The starting design was a nanobody (VHH) modelled against a DUF4268 domain-containing protein from a Chloroflexota bacterium.

Target: MRDFRTSRGRGRLMKLHFGQPAYHFEAWHHTGAGRLEVGLHFEASAAENQAAFEFFRSRMVEVKASLPRAELEPWDRGWSRLYETLPATRLDDEVLRRTVDCITDYVVTLQPLLDEFLRSRDENS

Starting nanobody: QLQLVESGGGLVQAGGSMRLSCAASRNVNFDYMGWHRQAPGKQRELVAKIFLETPTDADSVKGRFTISRDNTKNTVYLQMNSLKVEDTAVYYCAALNLELLAFYWGQGTQVTVSS

A model of the two together, with the target as the first chain:
């Protein structure tokens, strides 16, 4: 995705994807809660999101082997996310380093699975 | 197109040692370089990584495997000691550059540990 950005501040810190903008990795600072969210978001059509949700649900044992705190859950407007949160009362350099490490682990773990899901969709069409 | 090329795999007896290498075809600084493995019928799992010069190994290989990186930062090594039969797998190198949004897998190298 061409919309990658990083910033020091409130709100979205990172958004990245590797060919499918509707399925993207995001780091988001929830200032009021003092938490930072890192995860894979499924923001396509309701039907595609449901198919992705079922695929990842069937693989959650494998996902948790590398991402033990990851949770898969429905989100707003038929969207879903596979994510965790980190303590982030403020965005100092240590929190930002942990954020980058965490989103990197999500990409390395989940992008191969997402690619597998997408291949299975192409082969069935 | 940049490629990651693994080498050094093969057959080794349990209790033995082996060193894997992974080289990028061009000199690119990666934020992440790591080793993953996939045994037959199992999912690919992280074995060891270097993120921003800090090495980490997975619990399944804790203390037995050591990841290191050359000073050009485009080659990563995995030293595997005290090998067990359950370490048998195809070992894949992965690398990520966040600024370029570039994520790569190698083609894998087979490691077979015999009893």
């Amino acid at each position: 995705m061409r919309d990658f950005r990083t910033s020091r501040g409130r709100g979205r810190l990172m958004k990245l994807h590797f060919g499918q903008p509707a399925y993207h990795f995001e780091a988001w600072h929830h200032t009021g809660a003092g938490r930072l969210e890192v995860g894979l978001h499924f923001e396509a059509s309701a039907a595609e999101n449901q198919a992705a949700f079922e695929f990842f649900r069937s693989r959650m044992v494998e996902v948790k082997a590398s991402l033990p705190r990851a949770e898969l859950e429905p989100w707003d407007r038929g969207w879903s996310r596979l994510y965790e949160t980190l303590p982030a009362t403020r965005l100092d350099d240590e929190v930002l380093r942990r954020t980058v490490d965490c989103i990197t682990d999500y990409v390395v773990t989940l992008q191969p699975l997402l690619d597998e899901f997408l291949r299975s969709r192409d082969e069935n069409s | 197109q940049l490629q990651l090329v693994e080498s050094g795999g093969g057959l080794v007896q349990a209790g033995g040692s082996m060193r894997l290498s992974c080289a990028a075809s061009r000199n690119v600084n990666f934020d992440y370089m790591g080793w993953h493995r996939q045994a037959p019928g199992k999912q690919r799992e992280l074995v060891a990584k270097i993120f921003l010069e800090t090495p980490t190994d997975a619990d399944s290989v804790k203390g037995r495997f050591t990841i290191s990186r050359d000073n050009t930062k485009n080659t990563v090594y995995l030293q595997m000691n005290s090998l067990k039969v359950e370490d048998t797998a195809v070992y894949y190198c992965a690398a990520l550059n966040l600024e370029l949004l570039a994520f790569y897998w190698g083609q894998g190298t087979q490691v077979t540990v015999s009893s």

Residues are numbered sequentially along each chain, not by an antibody scheme. All structures and effects here were predicted by computation, and none was measured in an experiment.

The nanobody lay along the target helix bearing V100, T104, V107 and V108. Its Y32 (CDR1), F51 (CDR2), and framework H36 and W105 rested on this helix, while its CDR3 residues L96, L101 and F103 gathered around target F18. Binder K49 formed salt bridges with target D101 and D105, and binder Q43 met target E62.

## Variant 1: E99A

The predicted effect of E99A in CDR3 was strongly negative. The glutamate had no persistent target contact, yet without it the binder could not be placed reliably. The starting contacts did not explain this.

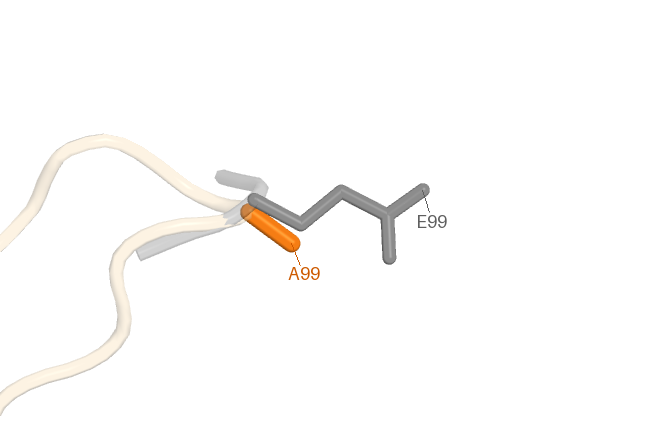
E99A laid onto the earlier pose, with the old side chain gray and the new one orange; target residues, blue in close-ups, are too distant to appear. Throughout, dashed lines are the polar contacts of just the one model drawn; a bond that most other predictions lack is treated as absent in the text.

## Variant 2: N29D

N29D in CDR1 also had a large negative predicted effect. The asparagine made no lasting contact with the target, and swapping its amide for a carboxylate left the pose uncertain, for no reason evident at the interface.

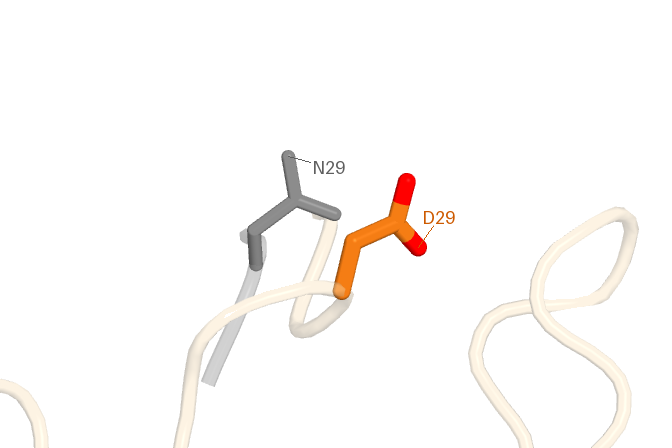
N29D laid onto the earlier pose, with no target residue near enough to draw.

## Variant 3: A102R

For A102R in CDR3, the predicted effect was negative. Alanine had only grazed target F18, and the arginine variant had no dependable pose. A long, charged side chain may have been hard to accommodate there.

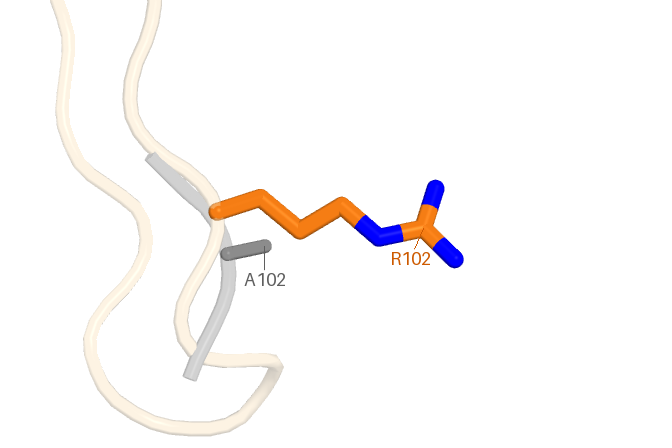
A102R, with no target residue close enough to show.

## Variant 4: F51K

F51K in CDR2 was strongly negative in the prediction. Phenylalanine had rested against target V100, D101 and T104, whereas lysine gave no reliable placement. Any attraction to target D101 apparently could not replace the ring's nonpolar packing.

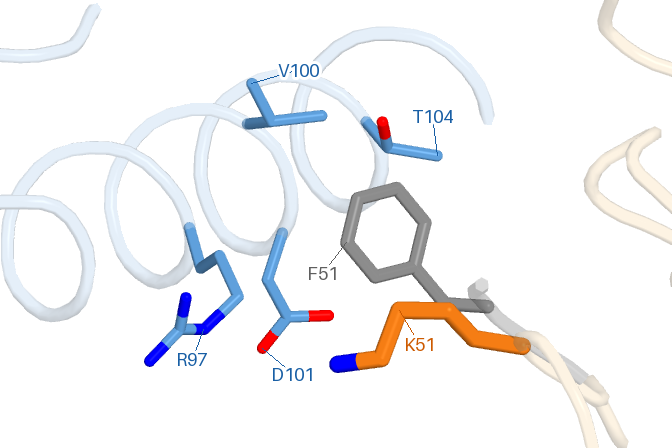
F51K with target R97, V100, D101 and T104.

## Variant 5: F51M

The predicted effect of F51M was negative. The ring's contacts with target V100, D101 and T104 again gave way to an uncertain pose. Methionine is nonpolar but long and flexible, which suggested that hydrophobicity alone was insufficient.

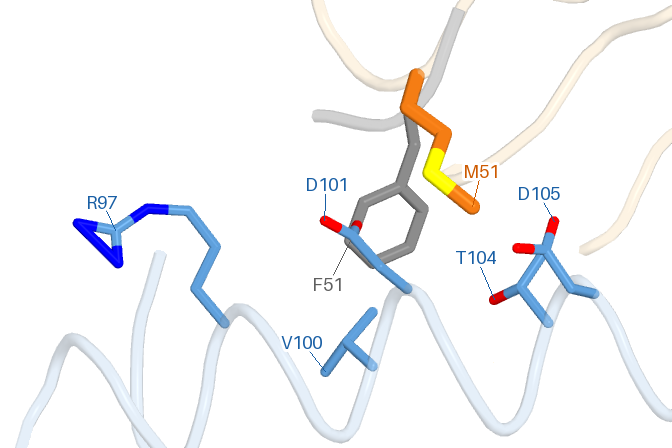
F51M with target R97, V100, D101, T104 and D105.

## Variant 6: F51Y

F51Y produced a large negative predicted effect. Adding just a hydroxyl to the ring that lay on target V100, D101 and T104 left the binder without a convincing pose. The site may have tolerated neither the extra length nor the polarity.

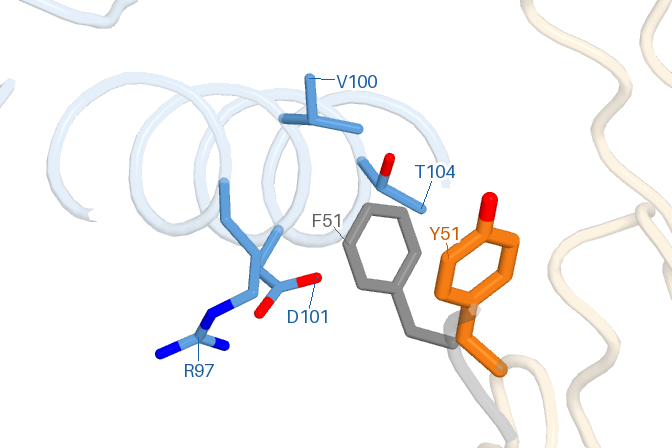
F51Y with target R97, V100, D101 and T104.

## Variant 7: F51V

The predicted effect of F51V was positive, and this variant replaced the starting design as the incumbent. Valine kept contact with target V100 and D101 and exchanged T104 for R97 as the pose shifted. Binder L52, L98 and F103 gained contacts with target L96, M14 and T104, respectively. Meanwhile, binder Y32 left target V108, binder Q43 left target E62, and binder K49 lost its salt bridge to target D105.

A compact, branched, nonpolar side chain seemed to suit this stretch of helix better than the longer ones, although the benefit may have come partly from the rearrangement.

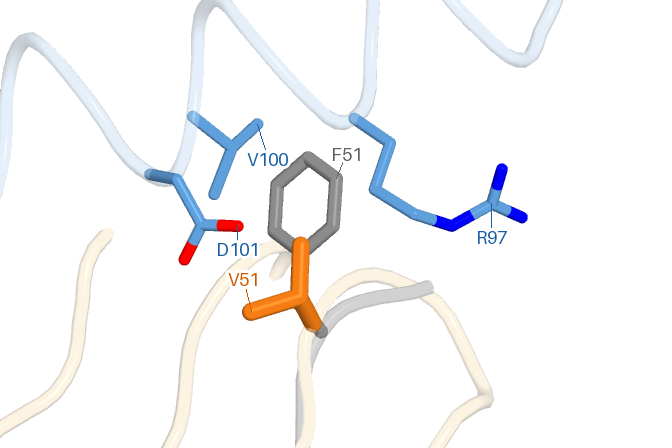
F51V with target R97, V100 and D101, the old binder laid onto the new pose.

## Variant 8: F103Q

F103Q in CDR3 had a neutral predicted effect, so the incumbent stayed. Phenylalanine had touched target F18, T104, V107 and V108; glutamine touched F18 and Q111. The pose shifted, restoring the starting contacts of binder Y32, Q43 and K49 with target V108, E62 and D105. Binder V51, L52 and L98 lost target R97, L96 and M14, respectively, and the gains and losses may have cancelled.

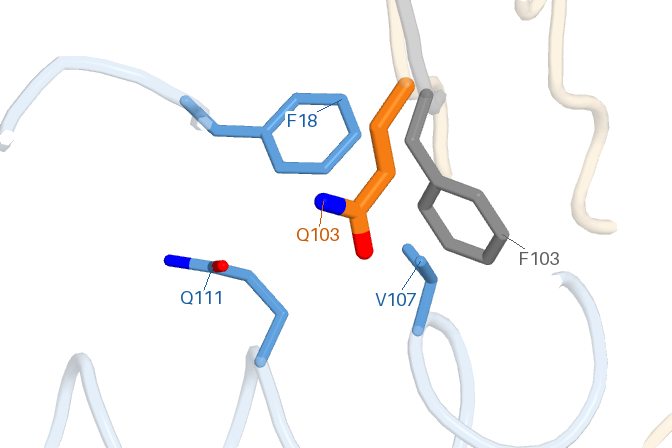
F103Q with target F18, V107 and Q111, the old binder laid onto the new pose.

## Variant 9: L98Y

With L98Y in CDR3, the predicted effect was negative. Leucine had lain against target M14 and V100. Tyrosine kept M14 but traded V100 for target L96 and T99, so its larger, rigid ring perhaps fitted this hydrophobic patch less well.

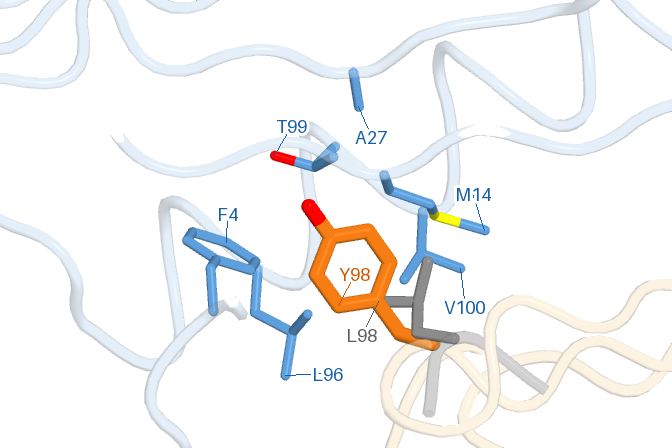
L98Y with target F4, M14, A27, L96, T99 and V100.

## Variant 10: F103P

F103P was predicted to be neutral and was not kept. Proline retained target V107 and added Q111, giving up F18, T104 and V108. Another shift restored the starting contacts of binder Y32, Q43 and K49, while binder H36, V51 and L52 lost target V108, R97 and L96, respectively. An aromatic ring appeared dispensable here.

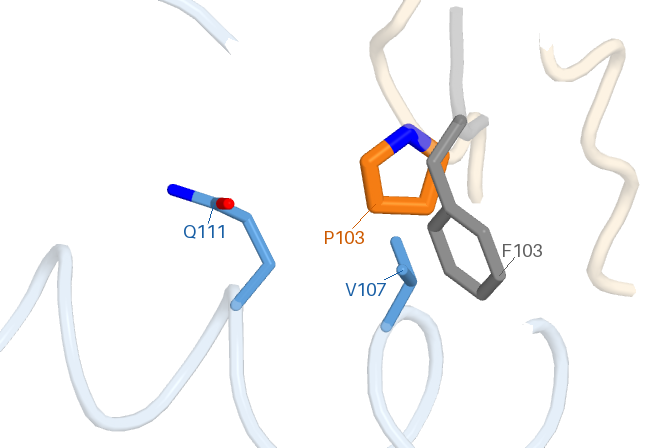
F103P with target V107 and Q111, the old binder laid onto the new pose.

## Variant 11: Y32L

The CDR1 mutation Y32L had a strongly negative predicted effect. In the incumbent, tyrosine covered target V100 and T104; with leucine, no trustworthy pose emerged. The broad aromatic face or its hydroxyl may have provided support that leucine could not.

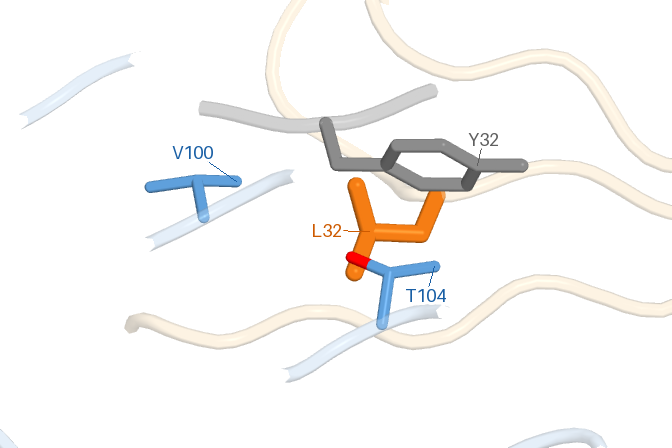
Y32L with target V100 and T104.

## Variant 12: F103Y

F103Y left the prediction essentially unchanged, and the incumbent remained. Tyrosine kept target F18 and V107 and exchanged T104 and V108 for Q111 and P112. The pose again moved to recover the starting contacts of binder Y32, Q43 and K49. In an apparently even trade, binder V51 and L52 parted from target R97 and L96.

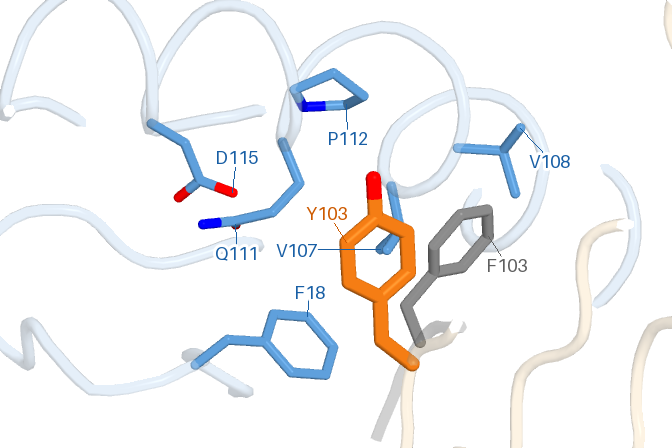
F103Y with target F18, V107, V108, Q111, P112 and D115, the old binder laid onto the new pose.

## Variant 13: L101Q

L101Q in CDR3 had a positive predicted effect and joined F51V in the incumbent. Leucine had contacted target M14 and L16. Glutamine kept M14 and formed a hydrogen bond to the backbone of target K15, while binder L96 also gained contact with target M14. An amide can pair with a strand's exposed backbone as leucine cannot, which plausibly contributed to the gain.

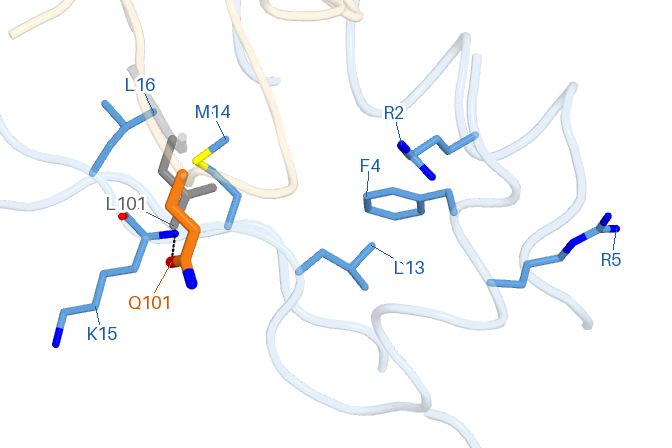
L101Q with target R2, F4, R5, L13, M14, K15 and L16.

## Variant 14: L96N

The predicted effect of L96N in the binder's CDR3 was strongly negative. Asparagine touched target M14 as leucine had, while binder L52 gained target D93 and binder H36 lost target V108. Placing a polar amide in largely nonpolar surroundings was a likely cost.

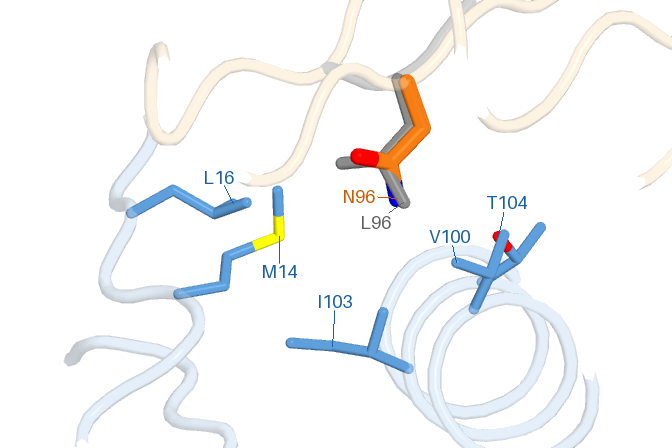
Binder L96N with target M14, L16, V100, I103 and T104.

## Variant 15: L96V

Binder L96V gave a negative predicted effect. Valine also kept target M14, with the same changes at binder L52 and H36, so the contacts did not explain why it fared less badly than asparagine. It may have preserved leucine's nonpolar character while filling too little space.

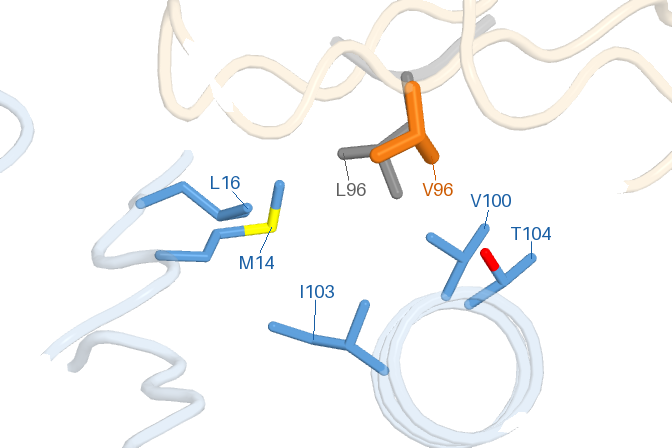
Binder L96V with target M14, L16, V100, I103 and T104.

## Variant 16: F103L

For F103L, the predicted effect was strongly positive, and the variant became the incumbent. Phenylalanine had by then contacted target L16, F18, T104 and V107; leucine settled on F18 and Q111. The pose shifted, and binder Y32, Q43 and K49 regained target V108, E62 and D105. Binder Y32, V51 and L96 lost target V100, R97 and M14, respectively.

The same contacts had returned with glutamine, proline and tyrosine without benefit, so their recovery alone did not explain the gain. A medium-sized aliphatic side chain may have fitted this pose better. However, only leucine was substituted with binder Q101 present, and the two may have cooperated.

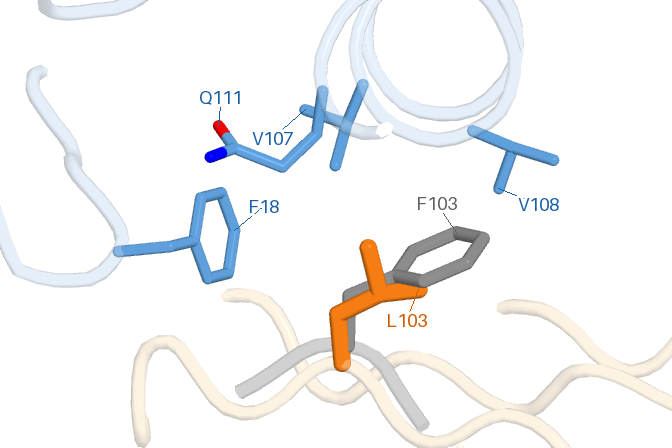
F103L with target F18, V107, V108 and Q111, the old binder laid onto the new pose.

## The final design and the target's preferences

The best design combined F51V, L101Q and F103L, with a confidently modelled interface and a strongly positive predicted effect relative to the start.

Final nanobody: QLQLVESGGGLVQAGGSMRLSCAASRNVNFDYMGWHRQAPGKQRELVAKIVLETPTDADSVKGRFTISRDNTKNTVYLQMNSLKVEDTAVYYCAALNLELQALYWGQGTQVTVSS

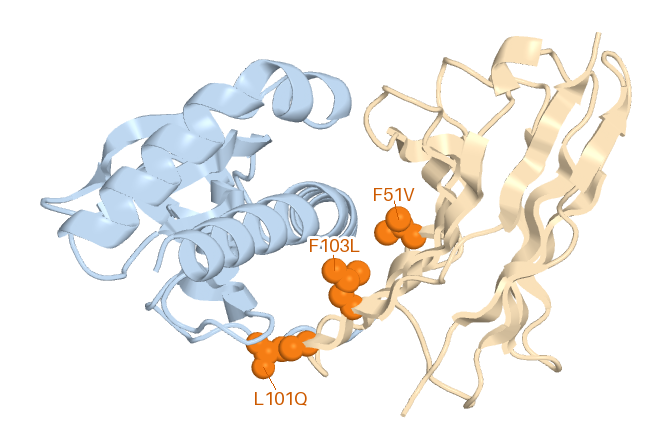
The final complex, with the target pale blue, the binder pale orange and the mutated side chains as orange spheres.

The predictions favored nonpolar coverage of the target helix and neighboring loops. In the final model, binder L96 lay on target F18, T104 and V107, and binder L98 on target F4, V100, I103 and T104, with leucine the best residue tried at both. Aromatic binder residues Y32 and W105 shared target V108. Small, branched valine was preferred at binder position 51, beside target V100 and D101, and leucine at 103, beside target F18 and Q111.

Polar contacts bordered this core. Binder K49 paired with target D101 and D105, the backbone of binder L52 hydrogen-bonded to target R97, and binder Q101 now bonded to the backbone of target H17. Binder D31 and E99 both formed salt bridges with target R2, a possible clue to the earlier cost of E99A.

The predictions favored keeping these polar partners and avoiding, on the binder, long or polar side chains at 51, smaller or polar ones at 96, tyrosine at 98, leucine at 32, aspartate at 29 and arginine at 102.